# Side-chain replacements in a minibinder against a MarR-family regulator

The starting design is a 66-residue minibinder that lays two helices and their connecting loop against a MarR-family DNA-binding transcriptional regulator from Actinomycetes.

Target sequence: MDETPGAGAGHALEKLFALAVVTHQFMEAGLADRGLSRARATVLWNLRHGGPMTQRALAEAISVSPRNVTGLVDALEADGFVARGPHPSDRRATLVALTGKGEATMDGLRGEYDVGAVRLFDGVAAADLEGFVATVDHLLERIAQETC

Starting design: MRKLTPEEIAFYKQLLEVLKILRDDAEFLIQMLMGENPEARERLKLYKAKAEAGIRLIERILKEQQ

Co-folded model of the target and the binder:
Amino acid sequence: MDETPGAGAGHALEKLFALAVVTHQFMEAGLADRGLSRARATVLWNLRHGGPMTQRALAEAISVSPRNVTGLVDALEADGFVARGPHPSDRRATLVALTGKGEATMDGLRGEYDVGAVRLFDGVAAADLEGFVATVDHLLERIAQETC
Amino acid sequence: MRKLTPEEIAFYKQLLEVLKILRDDAEFLIQMLMGENPEARERLKLYKAKAEAGIRLIERILKEQQ
């Protein structure tokens, strides 16, 4: 007896849409709990991984205007996440660096991501996880197909 | 492009919204993993690029139905 492919696929798609929205909202809430937006977090991640850098280098790294990055750094400094300090070899340049609070905040966010990923899939059978990954890969290939 | 049913148009609009979320979340994860786990970062860049291609295709399809 044949299944009704459209009904099952439609239900699966509703689950995909719900999952995408819920996970996005969860990520946004985690940032908001720490007084961060995506834009502010992006600055902090660049500083955590690249070390102290000028505002010009930050603007280039995250592809935003110098005015936009100045506003982000001002807000982050006011909230204690970063500090401006002297450049070791160029007295005209100012380096932006994470504070201890900034470091701890980014460590916390990364830790929540690492733990959350493990917990989210806890109890899922290995075959189901493999099937999930294969299905997502298939969907991504189908969606990306174009004639251009 | 053949004319789509209202149901097909609604489907593409929903898929477009989801792809934009996935693109933005992939970018966030790429930034989080900067300097770490280079294989995962490269996979995420590929996934982001696929989402972007899907977005462009769907936007073209929907525009042609207007």
């Amino acid at each position: 007896m044949d299944e009704t492919p459209g009904a099952g696929a439609g239900h699966a798609l509703e689950k995909l849409f719900a999952l995408a929205v819920v996970t996005h909202q969860f990520m946004e809430a985690g940032l908001a709990d720490r007084g961060l937006s995506r834009a502010r977090a992006t600055v902090l991640w660049n500083l955590r991984h690249g070390g102290p850098m000028t505002q010009r280098a930050l603007a280039e790294a995250i592809s935003v205007s110098p005015r936009n990055v100045t506003g982000l750094v001002d807000a982050l400094e006011a909230d204690g996440f970063v500090a401006r300090g002297p450049h070791p070899s160029d007295r005209r340049a100012t380096l932006v660096a994470l504070t201890g609070k900034g470091e701890a905040t980014m460590d916390g966010l990364r830790g929540e991501y690492d733990v959350g990923a493990v917990r989210l899939f806890d109890g899922v059978a290995a075959a189901d996880l493999e099937g999930f990954v294969a299905t997502v890969d298939h969907l991504l290939e189908r969606i990306a197909q174009e004639t251009c | 492009m053949r004319k789509l049913t209202p149901e097909e148009i609604a489907f593409y609009k929903q898929l477009l919204e989801v792809l934009k979320i996935l693109r933005d979340d992939a970018e966030f994860l790429i930034q989080m993993l900067m300097g770490e786990n280079p294989e995962a970062r490269e996979r995420l860049k590929l996934y982001k690029a696929k989402a972007e291609a899907g977005i462009r295709l769907i936007e073209r399809i929907l525009k042609e139905q207007q």

The binder's first helix runs from target L13 and F17, past H24, M27 and R38, to W45 and Y113. Its loop meets target N46, H49 and R110, and its second helix rests on target L140, E141 and A144. Every structure and binding outcome described here is computed, not measured. Each variant makes replacements in the binder and is compared with the baseline, the best design up to that point.

## 1. M34S and G54H

Loop residue M34 packs on target N46 and H49, with a backbone hydrogen bond to the latter, while G54 in the second helix grazes target I143. Replacing both weakens predicted affinity, and the baseline stands. The variant has no reliable pose, so its contacts cannot explain the loss.

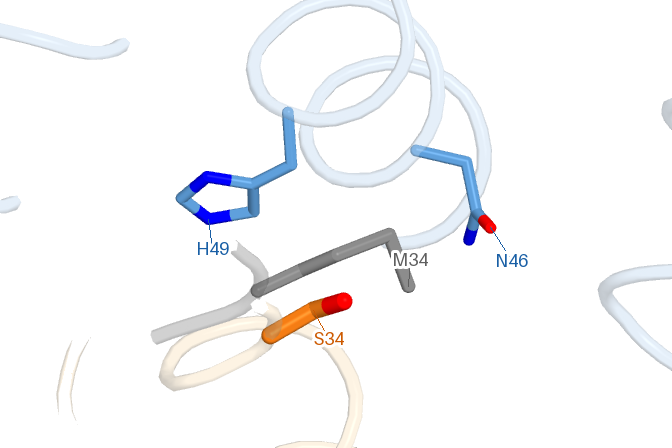
M34S beside target N46 and H49, with the old side chain gray, the new one orange and target residues blue. Only one of the repeated predictions is pictured each time, with dashes for its possible hydrogen bonds; some don't hold up in repeat predictions, and the text doesn't count them.

## 2. F11L and L33A

F11, early in the first helix, rests on target L13, and L33, at its far end, brushes target R110. With both replacements, the modelled complex appears less stable, and the variant is set aside. Its pose is also uncertain. Both side chains shrink, so lost nonpolar surface is a possible cause.

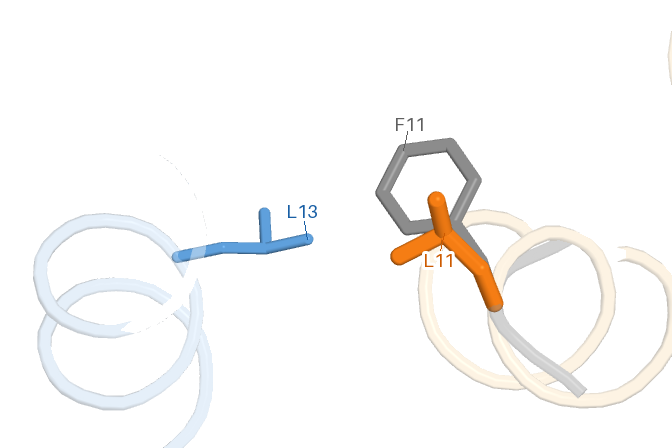
F11L near target L13, with the variant superimposed on the earlier design's pose.

## 3. E17Y and L33F

E17 in the first helix has no persistent partner, and L33 only just reaches target R110. The predicted binding outlook is positive, and this variant becomes the baseline. F33 packs on target R110 and Y113, while Y17 grazes target V21 and binder I21 leaves target A20. A ring suits the flat faces of arginine and tyrosine, making F33 the likelier contributor, though it is not tested alone.

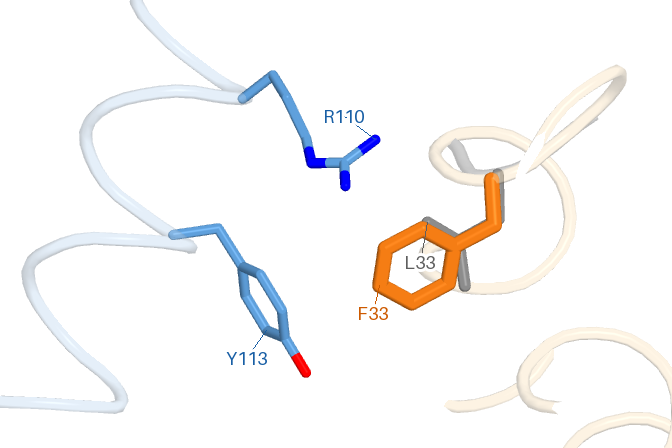
L33F with target R110 and Y113.

## 4. I21T and F28W

In the middle of the first helix, I21 packs on target V21 and H24, and F28 on target M27, L31 and R38. In a word, the prediction is worse, and neither replacement is kept. T21 retains only target H24, and W28 loses target R38. Threonine may be too polar here, or the indole too bulky.

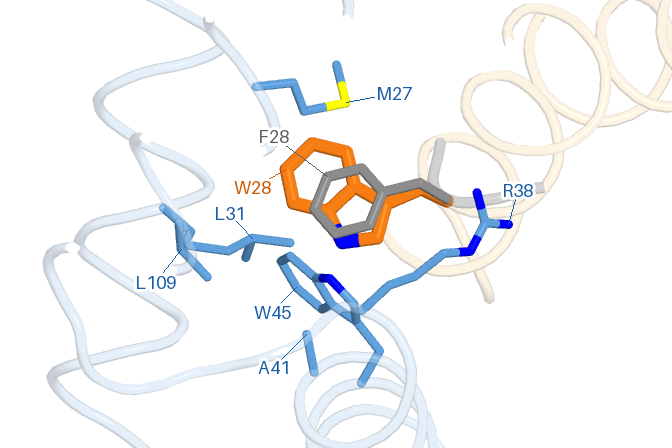
F28W among target M27, L31, R38, A41, W45 and L109.

## 5. N37D and L57N

N37 in the loop skims target R110, and L57 in the second helix skims target I143 and Q145. In this binder, the pair boosts predicted binding and is carried forward. D37 has no lasting contact, but N57 hydrogen-bonds to the backbone of target A144, and binder K50 gains packing on target E141. The amide plausibly satisfies an exposed backbone group where the target helix ends, which leucine cannot do.

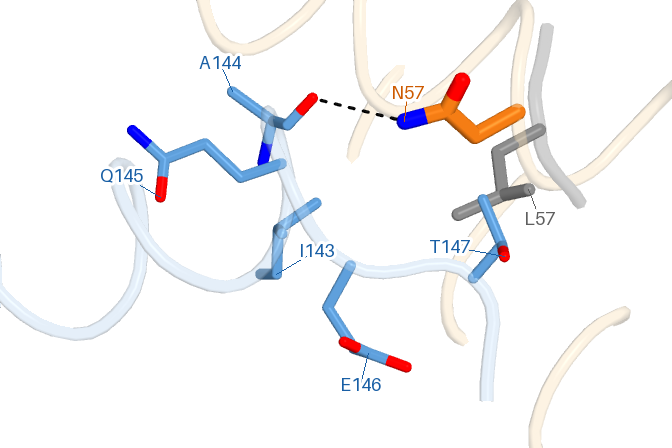
L57N alongside target residues I143 to T147.

## 6. F11E and A53S

F11 lies against target L13, and A53 in the second helix against target A144. The variant is predicted to perform worse than the baseline and is dropped. S53 keeps its packing and adds a hydrogen bond to the target A144 backbone, but E11 loses its partner, and binder K50 no longer packs on target E141. The new bond may not repay exchanging a hydrophobic ring for a charge.

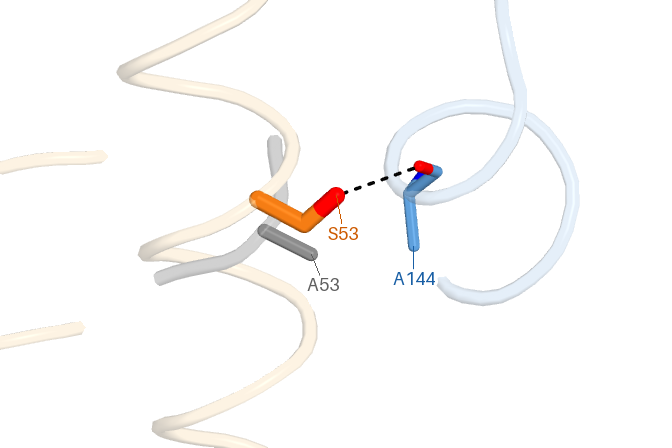
A53S next to target A144.

## 7. I21V and F28Y

I21 contacts target V21 and H24, and F28 now touches target W45 as well as M27, L31 and R38. The replacements leave predicted affinity about as it is, so the baseline stays. Y28 preserves the ring's contacts and hydrogen-bonds to target W45, while binder V21 holds only target H24. Both changes may be harmless, or a gain may offset a loss.

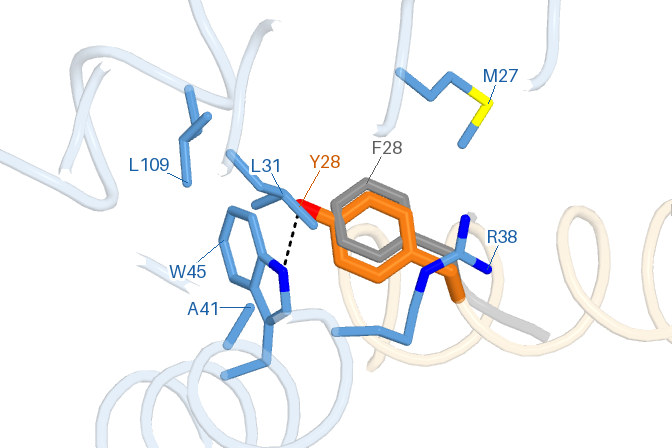
F28Y surrounded by target M27, L31, R38, A41, W45 and L109.

## 8. I21Q and G54V

I21 sits on target V21 and H24, and G54 lightly touches target I143 and A144. The modelled complex appears far less stable, and the variant is rejected. Q21 keeps only target H24. V54 presses on target I143, A144 and T147, while binder L19 loses target I143 and binder K50 loses packing on target E141 and A144. Valine may wedge the surfaces apart, although the polar glutamine could share the blame.

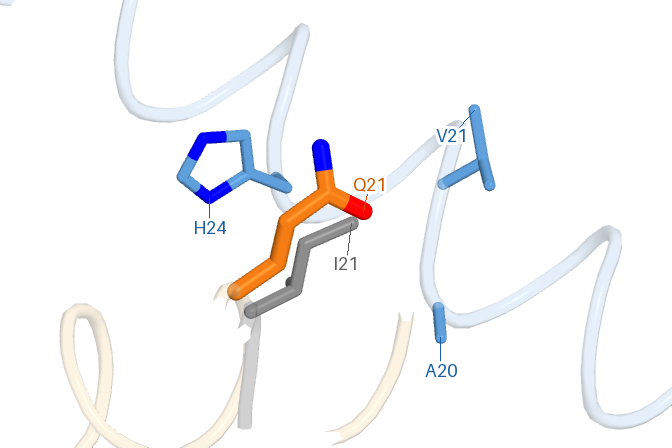
I21Q facing target A20, V21 and H24.

## 9. A53G and N57L

Both positions engage target A144, A53 by packing and N57 by a hydrogen bond to its backbone. The predicted outlook is negative, and the baseline is retained. G53 has no regular contact, and L57 packs on target E146 in place of the bond. Giving up both holds on target A144 probably explains the decline, and glycine may also loosen the helix.

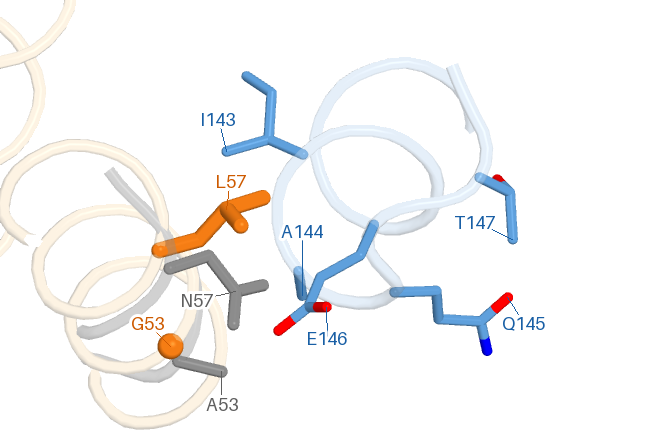
N57L and A53G opposite target residues I143 to T147.

## 10. L29I and R60I

L29 in the first helix packs on target Y113, and R60 in the second grazes target T147. The prediction is best summed up as neutral, and the baseline is unchanged. I29 still meets target Y113, while I60 has no consistent partner. The tyrosine seems to accept either aliphatic isomer, and the arginine had little contact to lose.

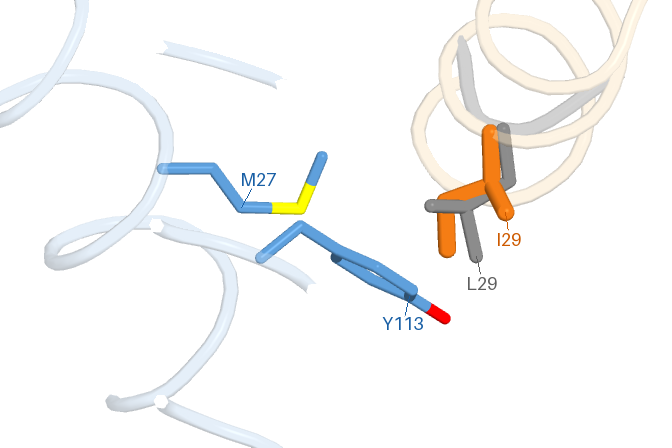
L29I near target M27 and Y113.

## 11. Q14H and V18Y

Q14 and V18, a turn apart in the first helix, both pack on target F17. Together the replacements sharply reduce predicted binding and are discarded. Y18 still touches that ring, but H14 does not, and binder F11, L15 and F28 lose target L13, F17 and R38, respectively. Such widespread losses suggest that the bulkier pair displaces the helix.

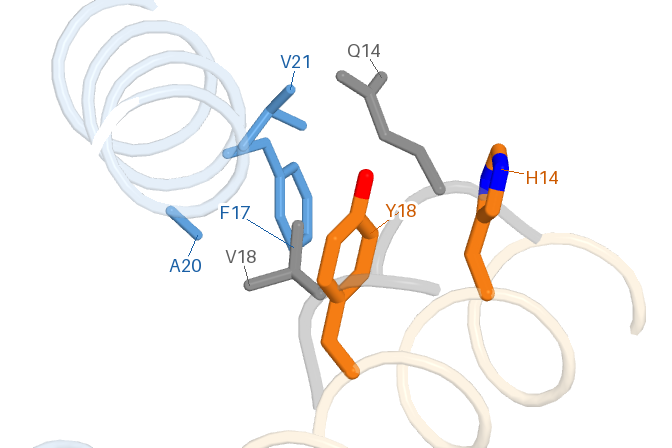
V18Y and Q14H with target F17, A20 and V21.

## 12. L19H and F33Y

L19 in the first helix rests on target I143, and F33 on target R110 and Y113. This form is predicted to perform on a par with the baseline, which stays. Both new residues keep those partners, and Y33 hydrogen-bonds to target D114. The second helix gains packing on target I143 and A144, but binder K50 loses its salt bridge to target E141, so the changes may cancel.

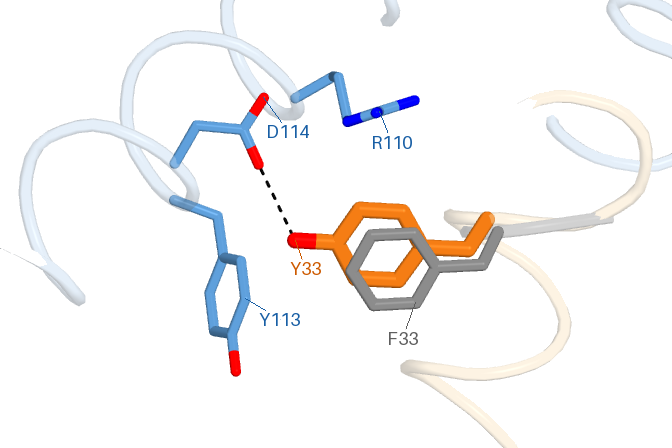
F33Y beside target R110, Y113 and D114.

## 13. A53Y and N57D

A53 packs on target A144, whose backbone is hydrogen-bonded to N57. The replacements weaken predicted affinity and are not adopted. Y53 merely brushes target T147, and D57 packs there without the backbone bond. Tyrosine is probably too large for the alanine's place, and aspartate lacks the amide's hydrogen-bond donor.

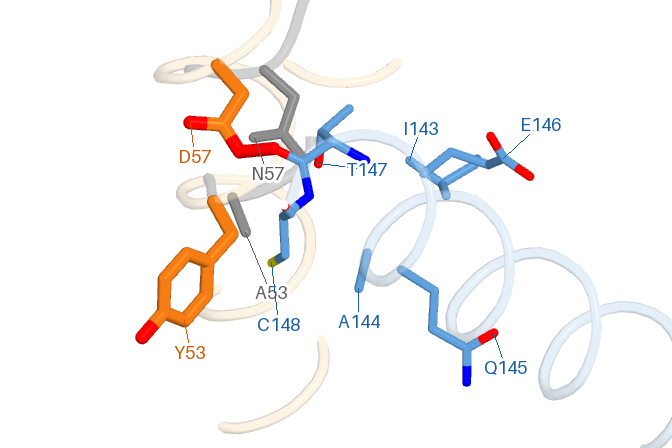
N57D and A53Y along target residues I143 to C148.

## 14. M34T and G54W

M34 packs on and hydrogen-bonds to target H49, while G54 lies just within reach of target I143 and A144. With these replacements, the modelled complex appears much less stable, so the baseline remains. T34 keeps the packing without the bond. W54 meets target I143, E146 and T147, but binder L19 loses target I143 and binder K50 loses target L140. As with valine, added bulk seems to disrupt neighbouring contacts.

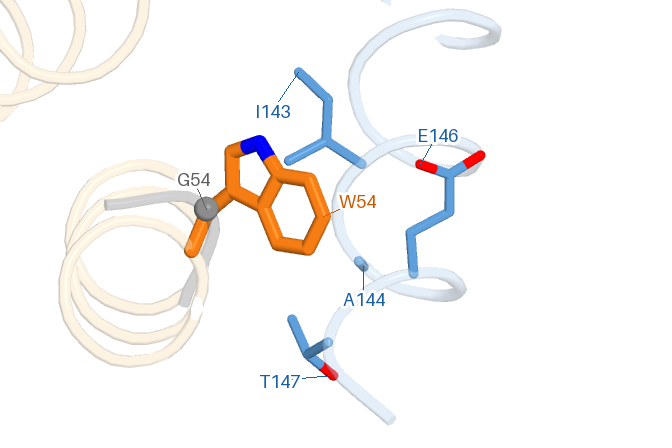
G54W against target I143, A144, E146 and T147.

## 15. Q31L and M34Q

Q31, late in the first helix, packs on target W45 and hydrogen-bonds to target N46, and M34 engages target H49. The predicted outlook is neutral, and the variant is not taken forward. L31 keeps only the packing, Q34 hardly reaches target H49, and binder M32 loses its backbone bond to that histidine. These peripheral polar contacts apparently contribute little.

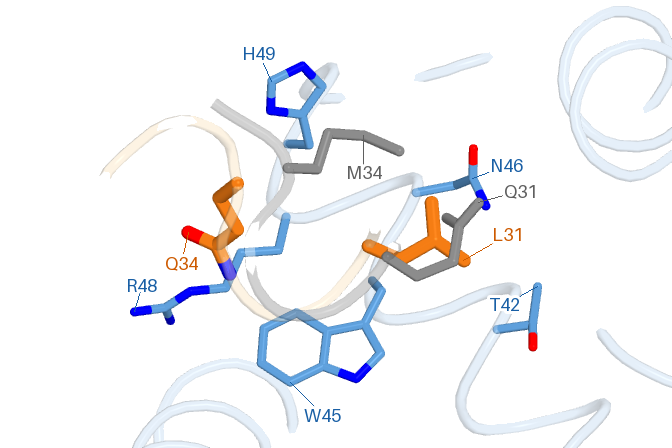
Q31L and M34Q near target T42, W45, N46, R48 and H49.

## 16. M34H and I61Q

M34 has both packing and a backbone bond with target H49, whereas I61, late in the second helix, has no stable partner. The prediction is again neutral, leaving the baseline in place. H34 packs on target H49, though the backbone bonds from binder positions 32 and 34 disappear, and Q61 stays unengaged. Methionine therefore seems dispensable at this position.

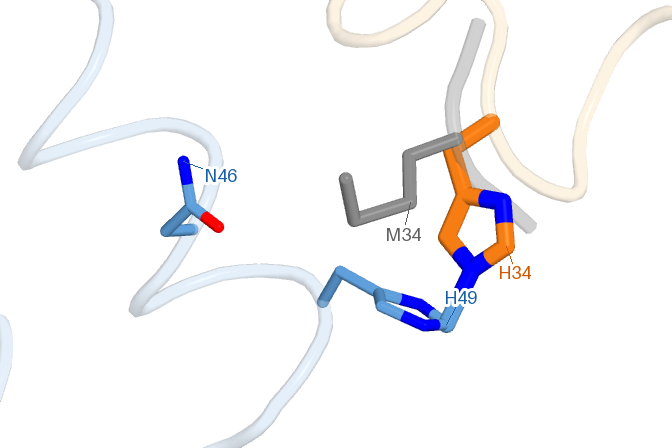
M34H with target N46 and H49.

## 17. I21H and D25E

I21 touches target V21 and H24. D25, a turn further on, hydrogen-bonds to target H24, packs on it and M27, and forms a salt bridge with target R38. The pair reduces predicted binding and is not kept. H21 takes over the bond to target H24 but loses target V21. E25 keeps the salt bridge, yet binder D24 and F28 lose target R38. The longer acid may shift that arginine, or histidine may suit the nonpolar site poorly.

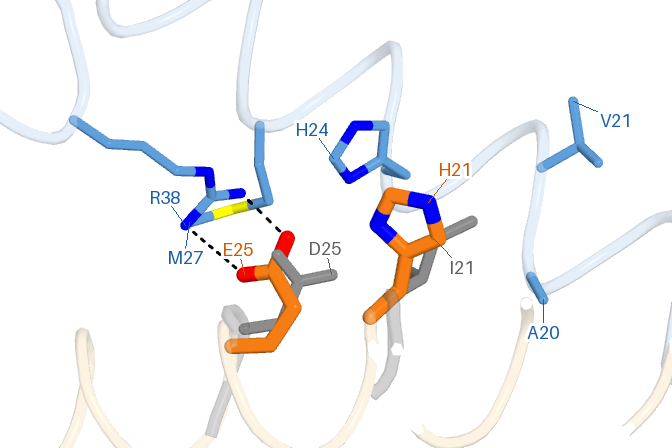
D25E and I21H facing target A20, V21, H24, M27 and R38.

## 18. I21L and Y47V

I21 packs on target V21 and H24, while Y47 in the second helix packs on target L140 and hydrogen-bonds to target D137. This variant is predicted to outperform the baseline and replaces it. L21 keeps both partners, V47 retains target L140 without the bond, and binder V18 gains target A20. The helices may seat more closely, but the contacts do not show which replacement matters.

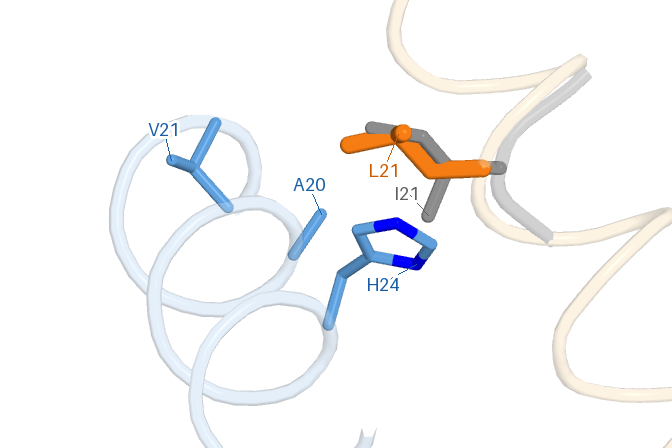
I21L beside target A20, V21 and H24.

## 19. M34Q and G54V

M34 contacts target N46 and H49, and G54 skirts target I143 and A144. The replacements greatly weaken predicted affinity, and the baseline holds. Q34 keeps its packing and backbone bond with target H49. V54 packs on target I143, A144 and T147, while binder L15 and L19 lose target I143 and binder V18 loses target A20. Since M34Q was tolerated in variant 15, crowding by valine is the likelier cause.

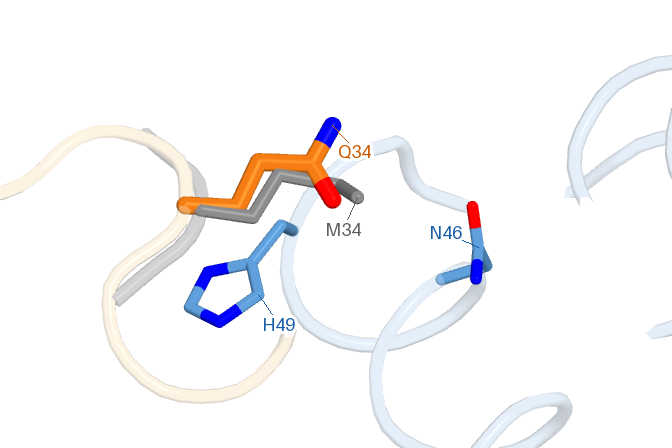
M34Q next to target N46 and H49.

## The final design and the target's preferences

The best design is variant 18, which carries E17Y, I21L, L33F, N37D, Y47V and L57N. It is predicted to bind far better than the starting design, with a confidently modelled interface.

Final design: MRKLTPEEIAFYKQLLYVLKLLRDDAEFLIQMFMGEDPEARERLKLVKAKAEAGIRNIERILKEQQ

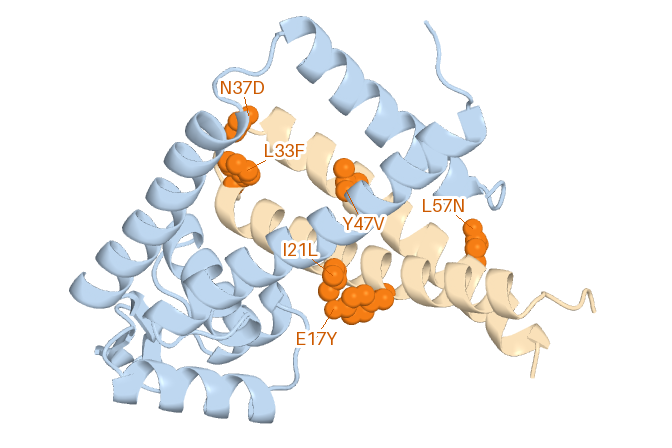
The whole final complex, with the target pale blue, the binder pale orange and side chains that differ from the start as orange spheres.

Because replacements come in pairs, preferences at single positions are inferences. Along the first helix, the predictions favor F11, Q14 and a compact V18 around target L13 and F17, with L15 and L19 on target I143 and an aliphatic residue at 21, best seen with leucine. At the centre, they favor the short acid D25 between target H24 and R38, and phenylalanine or tyrosine at 28. An aliphatic residue at 29, M32 and an aromatic ring at 33 cover the patch around target R110 and Y113, while binder positions 31 and 34 are more permissive.

On the second helix, the predictions favor a close approach to target L140 through A144, with valine at 47, K50 paired with target E141, alanine at 53, glycine at 54 and asparagine at 57 to bond with the target backbone. They disfavor polar residues at 21, loss of the ring at 11, added bulk at 14 and 18 together and, most consistently, any of the side chains tried at 54, where new contacts appear to cost the packing around them.